# Nanobody design review: a bacterial UPF0033 domain-containing protein

The target is a UPF0033 domain-containing protein from bacteria.

Target sequence: MPDTNTQTLDVRGEICPYPMLRTNRELDDSDPKPESLEVITDHPPALSTIPPEAMKRGYGCEIEEIKPGEWKIKLFK

Starting nanobody, numbered sequentially rather than by an antibody scheme: QLQLVESGGGLVQAGGSMRLSCAASRNVANMLMGWHRQAPGKQRELVAKIILGFPYYADSVKGRFTISRDNTKNTVYLQMNSLKVEDTAVYYCAALDFRTRTEYWGQGTQVTVSS

This is the structural model for those sequences.
């Protein structure tokens, strides 16, 4: 079942380092830790900065192109 | 398992060029692929990385090095131009499989730049 409001983090329009920092904060500040989080970005460097940090926190990752220039980074445990 | 094998290293004069190859034993199209290097007495550092066609470079190599990939051959390349003595290091290929949270490393290839 999808969680309603806290399972999607929209960071479109943001550039390094903010997409990564906001994602890290969401994963770090939740209690209990989220089982999944979908991050929406239009900033290509986020595709290589967010997943490694999420992996350190125990999350797997998949990247889906939503449309040209926009990606969903799916984080899951 | 994923195996990564680097090749193409050796001795080159400063100002010269060299191309490194990293052959993967299976499909790596959805992985973060990268080149790292470690000079004697220094920490391993990122040189370049590539994900889904988007390359990124350390400042020290921008404009001189180009990372690329050929997914039909499961191979990642590092084209190194305008080499400097400071580029002397062991170069490692790395793959980060985000789905399985697994990091893979090659054995490394020596690059030596002589003046």

All structures and binding changes described here are computed predictions, not measurements.

## 1. p.Phe98Ile

Binder Phe98, in CDR3, lies against target Pro51, Pro52, Met55, Cys61 and Ile63 and shares a backbone hydrogen bond with Cys61. Replacing it with isoleucine is predicted to be beneficial, and the variant becomes the incumbent, the design on which further substitutions are made.

Ile98 keeps all of these contacts except Pro52. Binder Leu32 now reaches that proline, and binder Tyr56 gains target Thr49. The smaller side chain may let neighbouring parts of the nanobody settle closer.

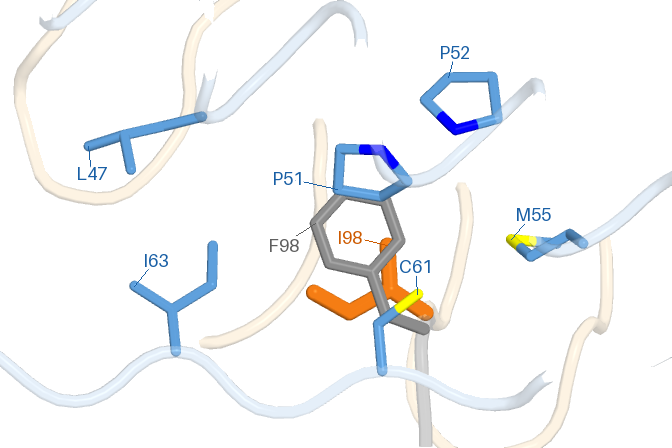
The p.Phe98Ile site, with the old side chain gray, the new one orange, and target residues including Pro51, Pro52, Met55, Cys61 and Ile63 blue. Throughout, dashed lines are the polar contacts of just the one model drawn; the discussion ignores those that don't recur across predictions.

## 2. p.Ile51Thr

In CDR2, binder Ile51 touches Leu47 and Ser48 on a target helix. With threonine here, predicted binding is much weaker, and Ile51 stays. The variant cannot be placed reliably on the target. Threonine keeps the branched shape but is shorter and carries a hydroxyl, which probably suits the nonpolar Leu47 surface poorly.

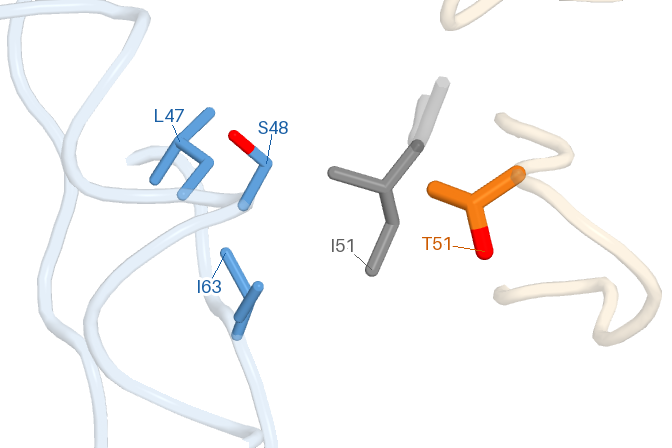
The p.Ile51Thr substitution beside target Leu47, Ser48 and Ile63.

## 3. p.Leu32Thr

Threonine replaces binder Leu32, a CDR1 residue that spans target Ser48 and Pro52. Predicted affinity decreases sharply, so the incumbent stands. No dependable model of the complex emerges, but a short polar side chain plausibly cannot cover the stretch of helix that leucine does.

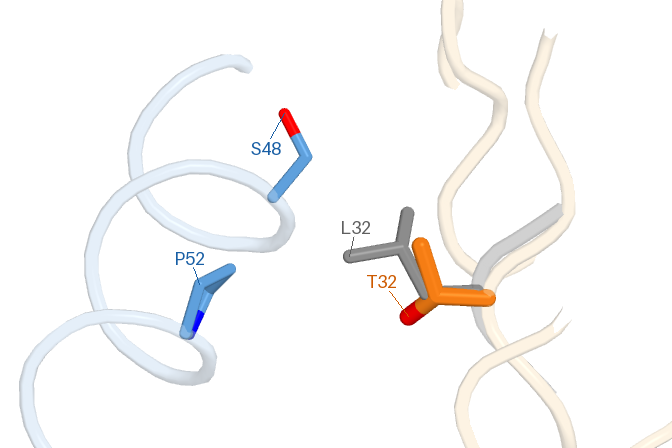
The p.Leu32Thr variant overlaid on the earlier design's pose, with target Ser48 and Pro52.

## 4. p.Ile98Leu

Binder Ile98, which contacts target Pro51, Met55, Cys61 and Ile63, changes to its isomer leucine. The variant scores below the incumbent and is set aside. Leu98 retains Pro51, Cys61 and the backbone hydrogen bond but loses Met55 and Ile63. Since the volume is unchanged, the position of the branch likely decides how well this hydrophobic patch is filled.

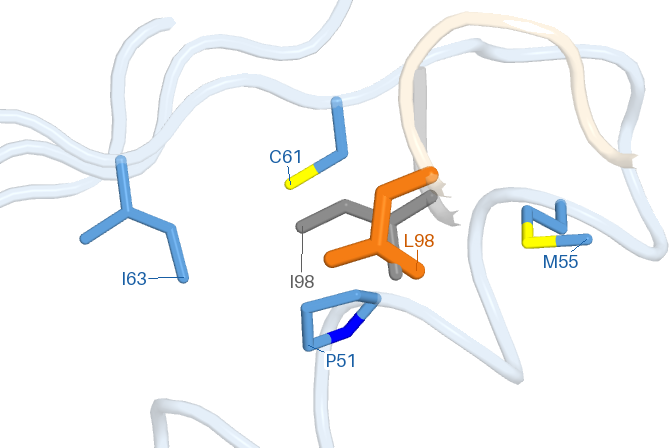
The p.Ile98Leu substitution among target Pro51, Met55, Cys61 and Ile63.

## 5. p.Leu96Ile

The opposite isomer swap is made at binder Leu96, which rests on target Pro52 and Met55 from CDR3. It is predicted to be strongly deleterious, and leucine is retained. The variant's binding geometry is uncertain. Branching next to the backbone may crowd the loop or shorten its reach toward the target helix.

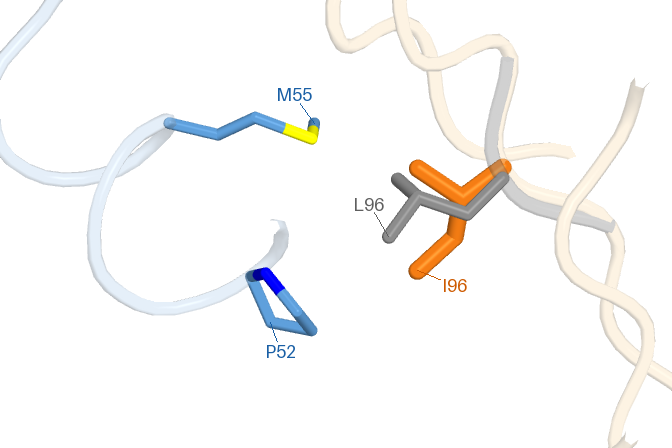
The p.Leu96Ile variant superposed on the earlier design's pose, with target Pro52 and Met55.

## 6. p.Phe54Tyr

This step adds a hydroxyl to binder Phe54, the CDR2 ring that meets target Pro44, Leu47 and Trp71. The substitution is predicted to be neutral, and the incumbent keeps phenylalanine. Tyr54 touches the same residues, suggesting that the ring supplies the packing while the hydroxyl is merely tolerated.

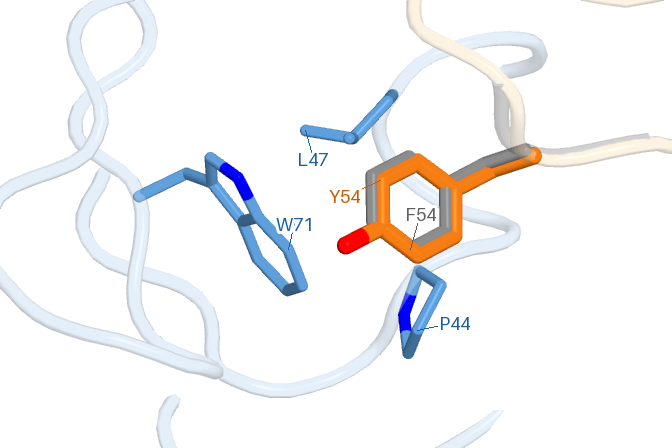
The p.Phe54Tyr substitution with target Pro44, Leu47 and Trp71.

## 7. p.Leu52Phe

Binder Leu52, in CDR2, leans on target Ile63 and is enlarged to phenylalanine. The result scores far below the incumbent and is dropped. Without a trustworthy bound structure the cause is unclear, though a rigid ring may be too bulky beside this target strand.

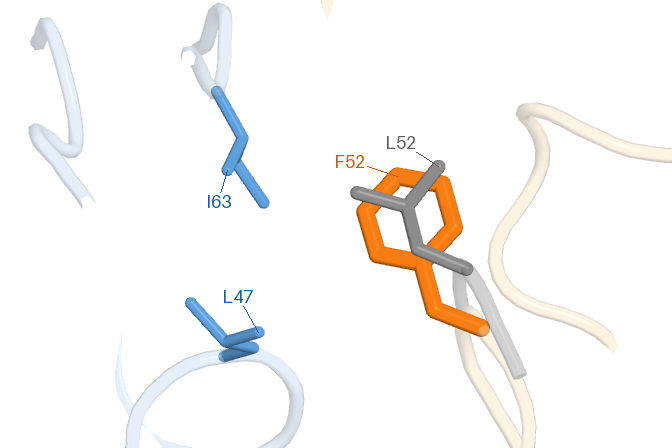
The p.Leu52Phe substitution near target Leu47 and Ile63.

## 8. p.Tyr56Glu

Glutamate takes the place of binder Tyr56, a CDR2 residue in contact with target Pro45 and Thr49. Predicted affinity increases, and Glu56 is carried forward with Ile98.

The new side chain keeps Pro45, loses Thr49 and shows no salt bridge, so the contacts do not explain the gain. One possibility is that a smaller, well-solvated residue sits more comfortably here.

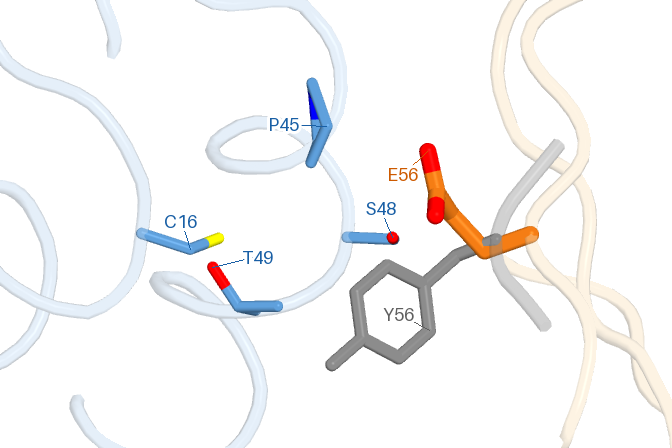
The p.Tyr56Glu substitution with target Cys16, Pro45, Ser48 and Thr49.

## 9. p.Arg101Ile

Binder Arg101, in CDR3, stretches along target Met55, Gly58, Tyr59 and Gly60. With isoleucine in its place, predicted binding is weaker, and arginine remains. Ile101 touches the same residues, so no lost partner accounts for the difference. Arginine's flexibility and polar tip may better match the exposed backbone of this glycine-rich segment.

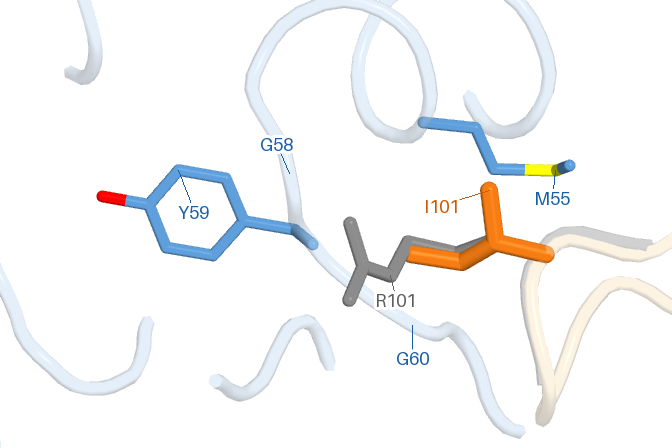
The p.Arg101Ile substitution alongside target Met55, Gly58, Tyr59 and Gly60.

## 10. p.Ile98Phe

With Glu56 now present, phenylalanine returns to binder position 98, where isoleucine contacts target Pro51, Met55, Cys61 and Ile63. Predicted affinity decreases greatly, and Ile98 is kept.

The ring preserves those contacts and the backbone hydrogen bond and adds target Pro52, but binder Leu32 loses that same proline. This mirrors step 1 and suggests that the ring gains its extra contact at a neighbour's expense.

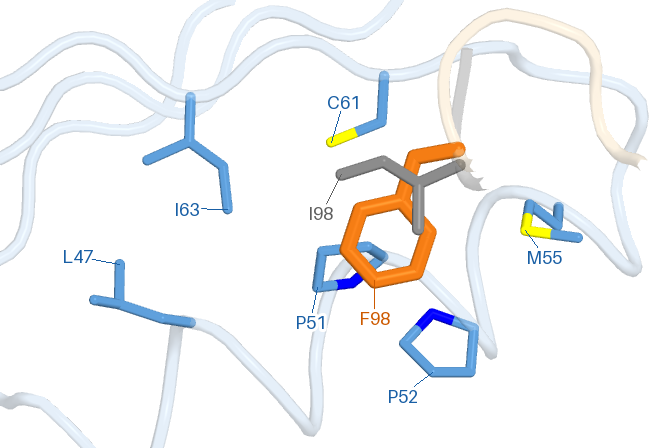
The p.Ile98Phe substitution among target Leu47, Pro51, Pro52, Met55, Cys61 and Ile63.

## 11. p.Arg101Gly

This substitution removes the binder side chain that covers target Met55 and Gly58 through Gly60. It is predicted to be deleterious, leaving the incumbent unchanged. Gly101 only grazes Met55. Lost packing and a looser CDR3 are plausible costs, although step 9 indicates that simply reaching these target residues is not enough to match arginine.

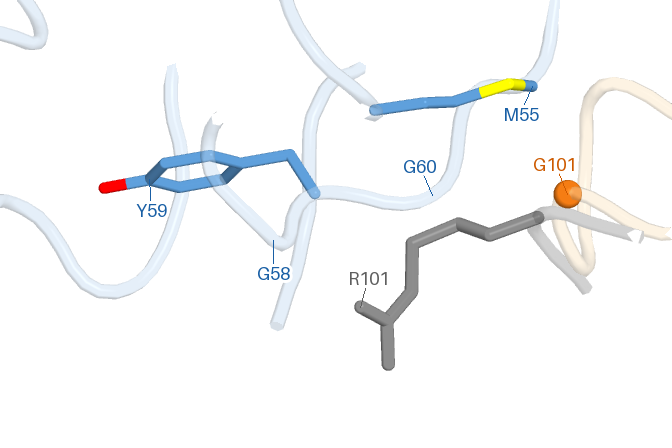
The p.Arg101Gly substitution with target Met55, Gly58, Tyr59 and Gly60.

## 12. p.Leu96Pro

Proline replaces binder Leu96 opposite target Pro52 and Met55. Predicted binding is far weaker, so Leu96 stays. The prediction settles on no convincing arrangement of the two proteins. Proline restricts the backbone and has less reach, and together with step 5 the result suggests that this position depends on leucine's shape as well as its hydrophobicity.

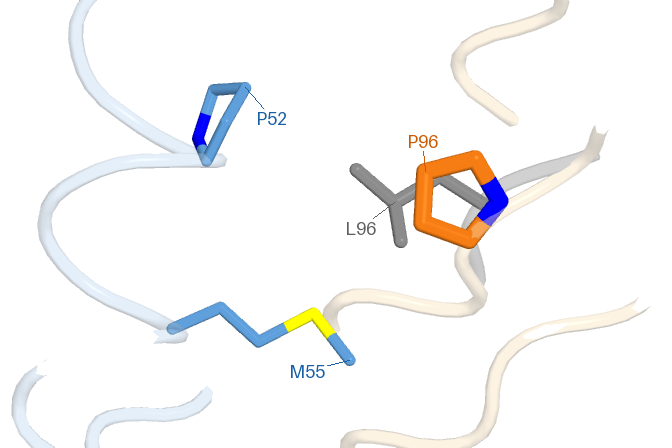
The p.Leu96Pro substitution beside target Pro52 and Met55.

## 13. p.Ile51Phe/p.Arg101Ala

Binder Ile51, which by now touches target Ile63 as well as Leu47 and Ser48, becomes phenylalanine. Binder Arg101, lying over target Met55 and Gly58 through Gly60, becomes alanine. The pair scores far below the incumbent, and neither is adopted.

The complex is too uncertain to assign contacts. The ring may crowd its site while alanine gives up packing, but their separate effects cannot be determined.

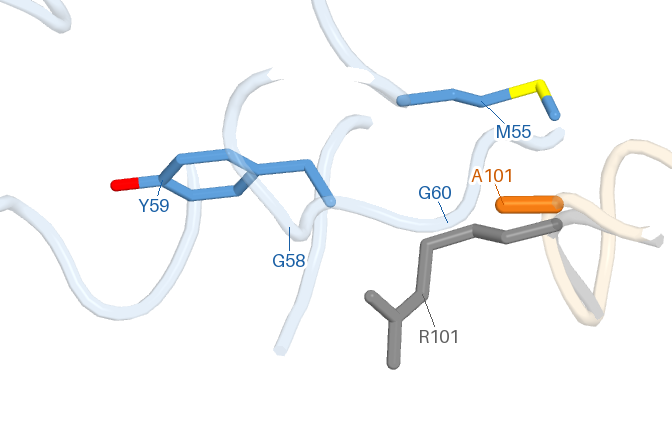
The p.Arg101Ala substitution, with the variant overlaid on the earlier design's pose, near target Met55, Gly58, Tyr59 and Gly60.

## 14. p.Glu56Gln/p.Ile98Gln

Glutamine replaces both binder Glu56, next to target Pro45, and binder Ile98, amid target Pro51, Met55, Cys61 and Ile63. The combination is predicted to be highly deleterious, and the incumbent holds.

No reliable binding mode is found. Burying a polar amide in the hydrophobic patch around binder position 98 could be costly, but removing the charge at position 56 may also contribute, and neither substitution is tested alone.

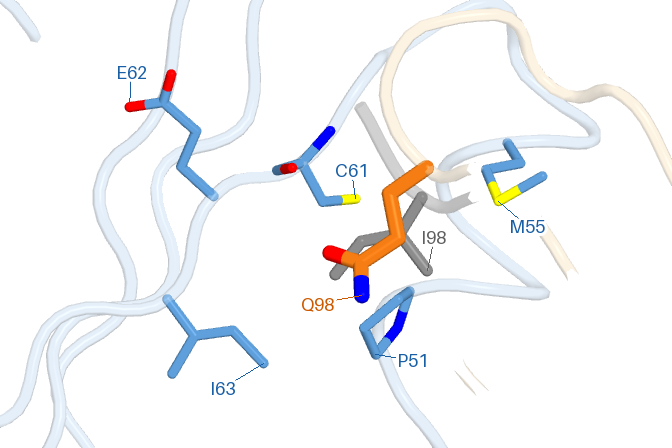
The p.Ile98Gln substitution, with the variant superposed on the earlier design's pose, near target Pro51, Met55, Cys61, Glu62 and Ile63.

## 15. p.Gly53Arg/p.Thr100His

Binder Gly53 in CDR2 becomes arginine, and binder Thr100 in CDR3 becomes histidine. Neither original residue has a consistent contact with the target. Predicted binding is stronger, and both substitutions join the incumbent.

Arg53 forms a salt bridge with target Glu65, His100 makes no lasting contact, and binder Leu52 no longer touches target Ile63. The new charge pair is a plausible contributor, but an effect of His100 on its loop cannot be excluded, so the gain belongs to the two together.

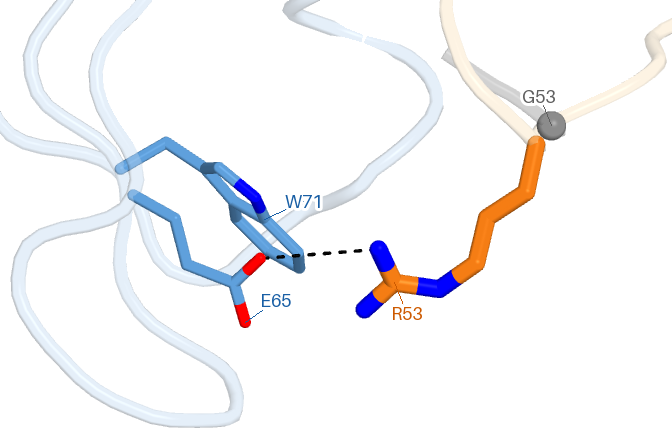
The p.Gly53Arg substitution with target Glu65 and Trp71.

## 16. p.Ile98Val

Valine shortens binder Ile98 by one carbon where it meets target Pro51, Met55, Cys61 and Ile63. Predicted affinity decreases, and isoleucine is retained. Val98 keeps the backbone hydrogen bond and the other contacts but falls short of Ile63. Leucine also loses that contact in step 4, which suggests that isoleucine's length and branching both matter.

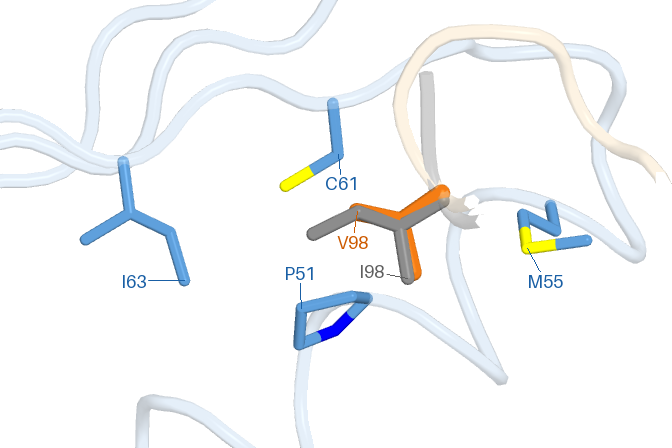
The p.Ile98Val substitution among target Pro51, Met55, Cys61 and Ile63.

## 17. p.Ile98Phe

Phenylalanine is now tried alongside Arg53 and His100, replacing binder Ile98 against target Pro51, Met55, Cys61 and Ile63. This variant scores far below the incumbent and is not kept.

Phe98 again adds target Pro52 while binder Leu32 loses it. Binder Lys49 also loses its hydrogen bond to the backbone of target Ser48. Both losses fit the idea that the ring props nearby binder residues away from the helix.

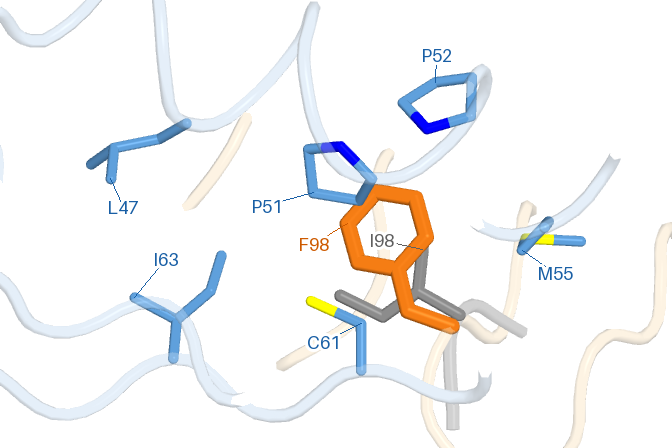
The p.Ile98Phe substitution with target Leu47, Pro51, Pro52, Met55, Cys61 and Ile63.

## 18. p.Asp97Met

Binder Asp97, in CDR3, only brushes target Met55 and is changed to methionine. Predicted binding is much weaker, so aspartate stays. Met97 makes the same marginal contact, leaving the result unexplained by the interface. Aspartate may help hold the loop in the shape that presents binder Leu96 and Ile98.

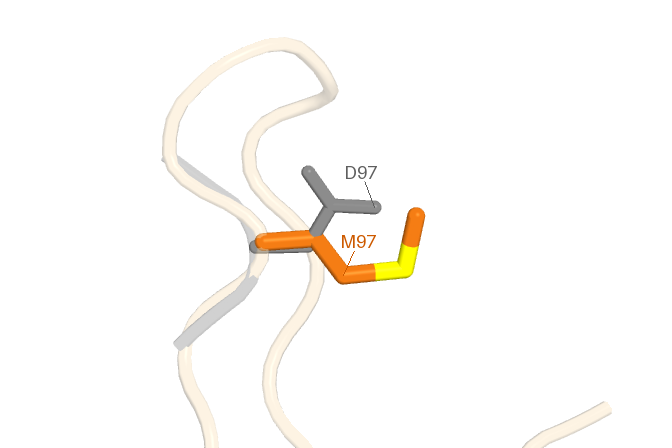
A close-up of the p.Asp97Met substitution in the binder.

## The overall best design

The best design is the incumbent from step 15, carrying p.Gly53Arg/p.Tyr56Glu/p.Phe98Ile/p.Thr100His. Its predicted binding is far stronger than that of the starting nanobody, and its interface is modelled with confidence.

Final sequence: QLQLVESGGGLVQAGGSMRLSCAASRNVANMLMGWHRQAPGKQRELVAKIILRFPEYADSVKGRFTISRDNTKNTVYLQMNSLKVEDTAVYYCAALDIRHRTEYWGQGTQVTVSS

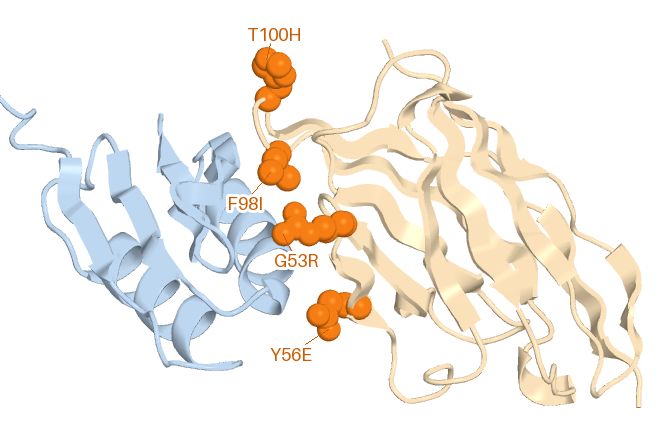
The whole final complex, with the target pale blue, the binder pale orange and the side chains that differ from the start shown as orange spheres.

## What the predictions favor against this target

The predictions favor closely fitted aliphatic side chains over the target's helical surface from Leu47 to Met55 and the adjacent strand. Binder position 98 is the best explored. Isoleucine there reaches target Met55 and Ile63, pairs its backbone with Cys61 and appears to leave room for binder Leu32 on target Pro52. Binder Leu32, Ile51 and Leu96 complete this hydrophobic core, and each is strongly preferred to the single replacements tried.

Around the core, binder position 54 accepts phenylalanine or tyrosine against target Pro44, Leu47 and Trp71. Glutamate is preferred to tyrosine at binder position 56, and arginine to isoleucine or glycine at 101. In the final model, binder Lys49 hydrogen-bonds to the backbone of target Ser48, while binder Arg53 and Arg99 form salt bridges with target Glu65 and Glu62, respectively. These polar contacts look worth preserving, although none is tested in isolation.

On the binder, the predictions argue against threonine at 32 or 51, phenylalanine at 52 or 98, and methionine in place of Asp97, despite that residue's minimal contact. Even conservative exchanges among aliphatic residues at 96 and 98 lower predicted affinity, so shape deserves as much attention there as hydrophobicity.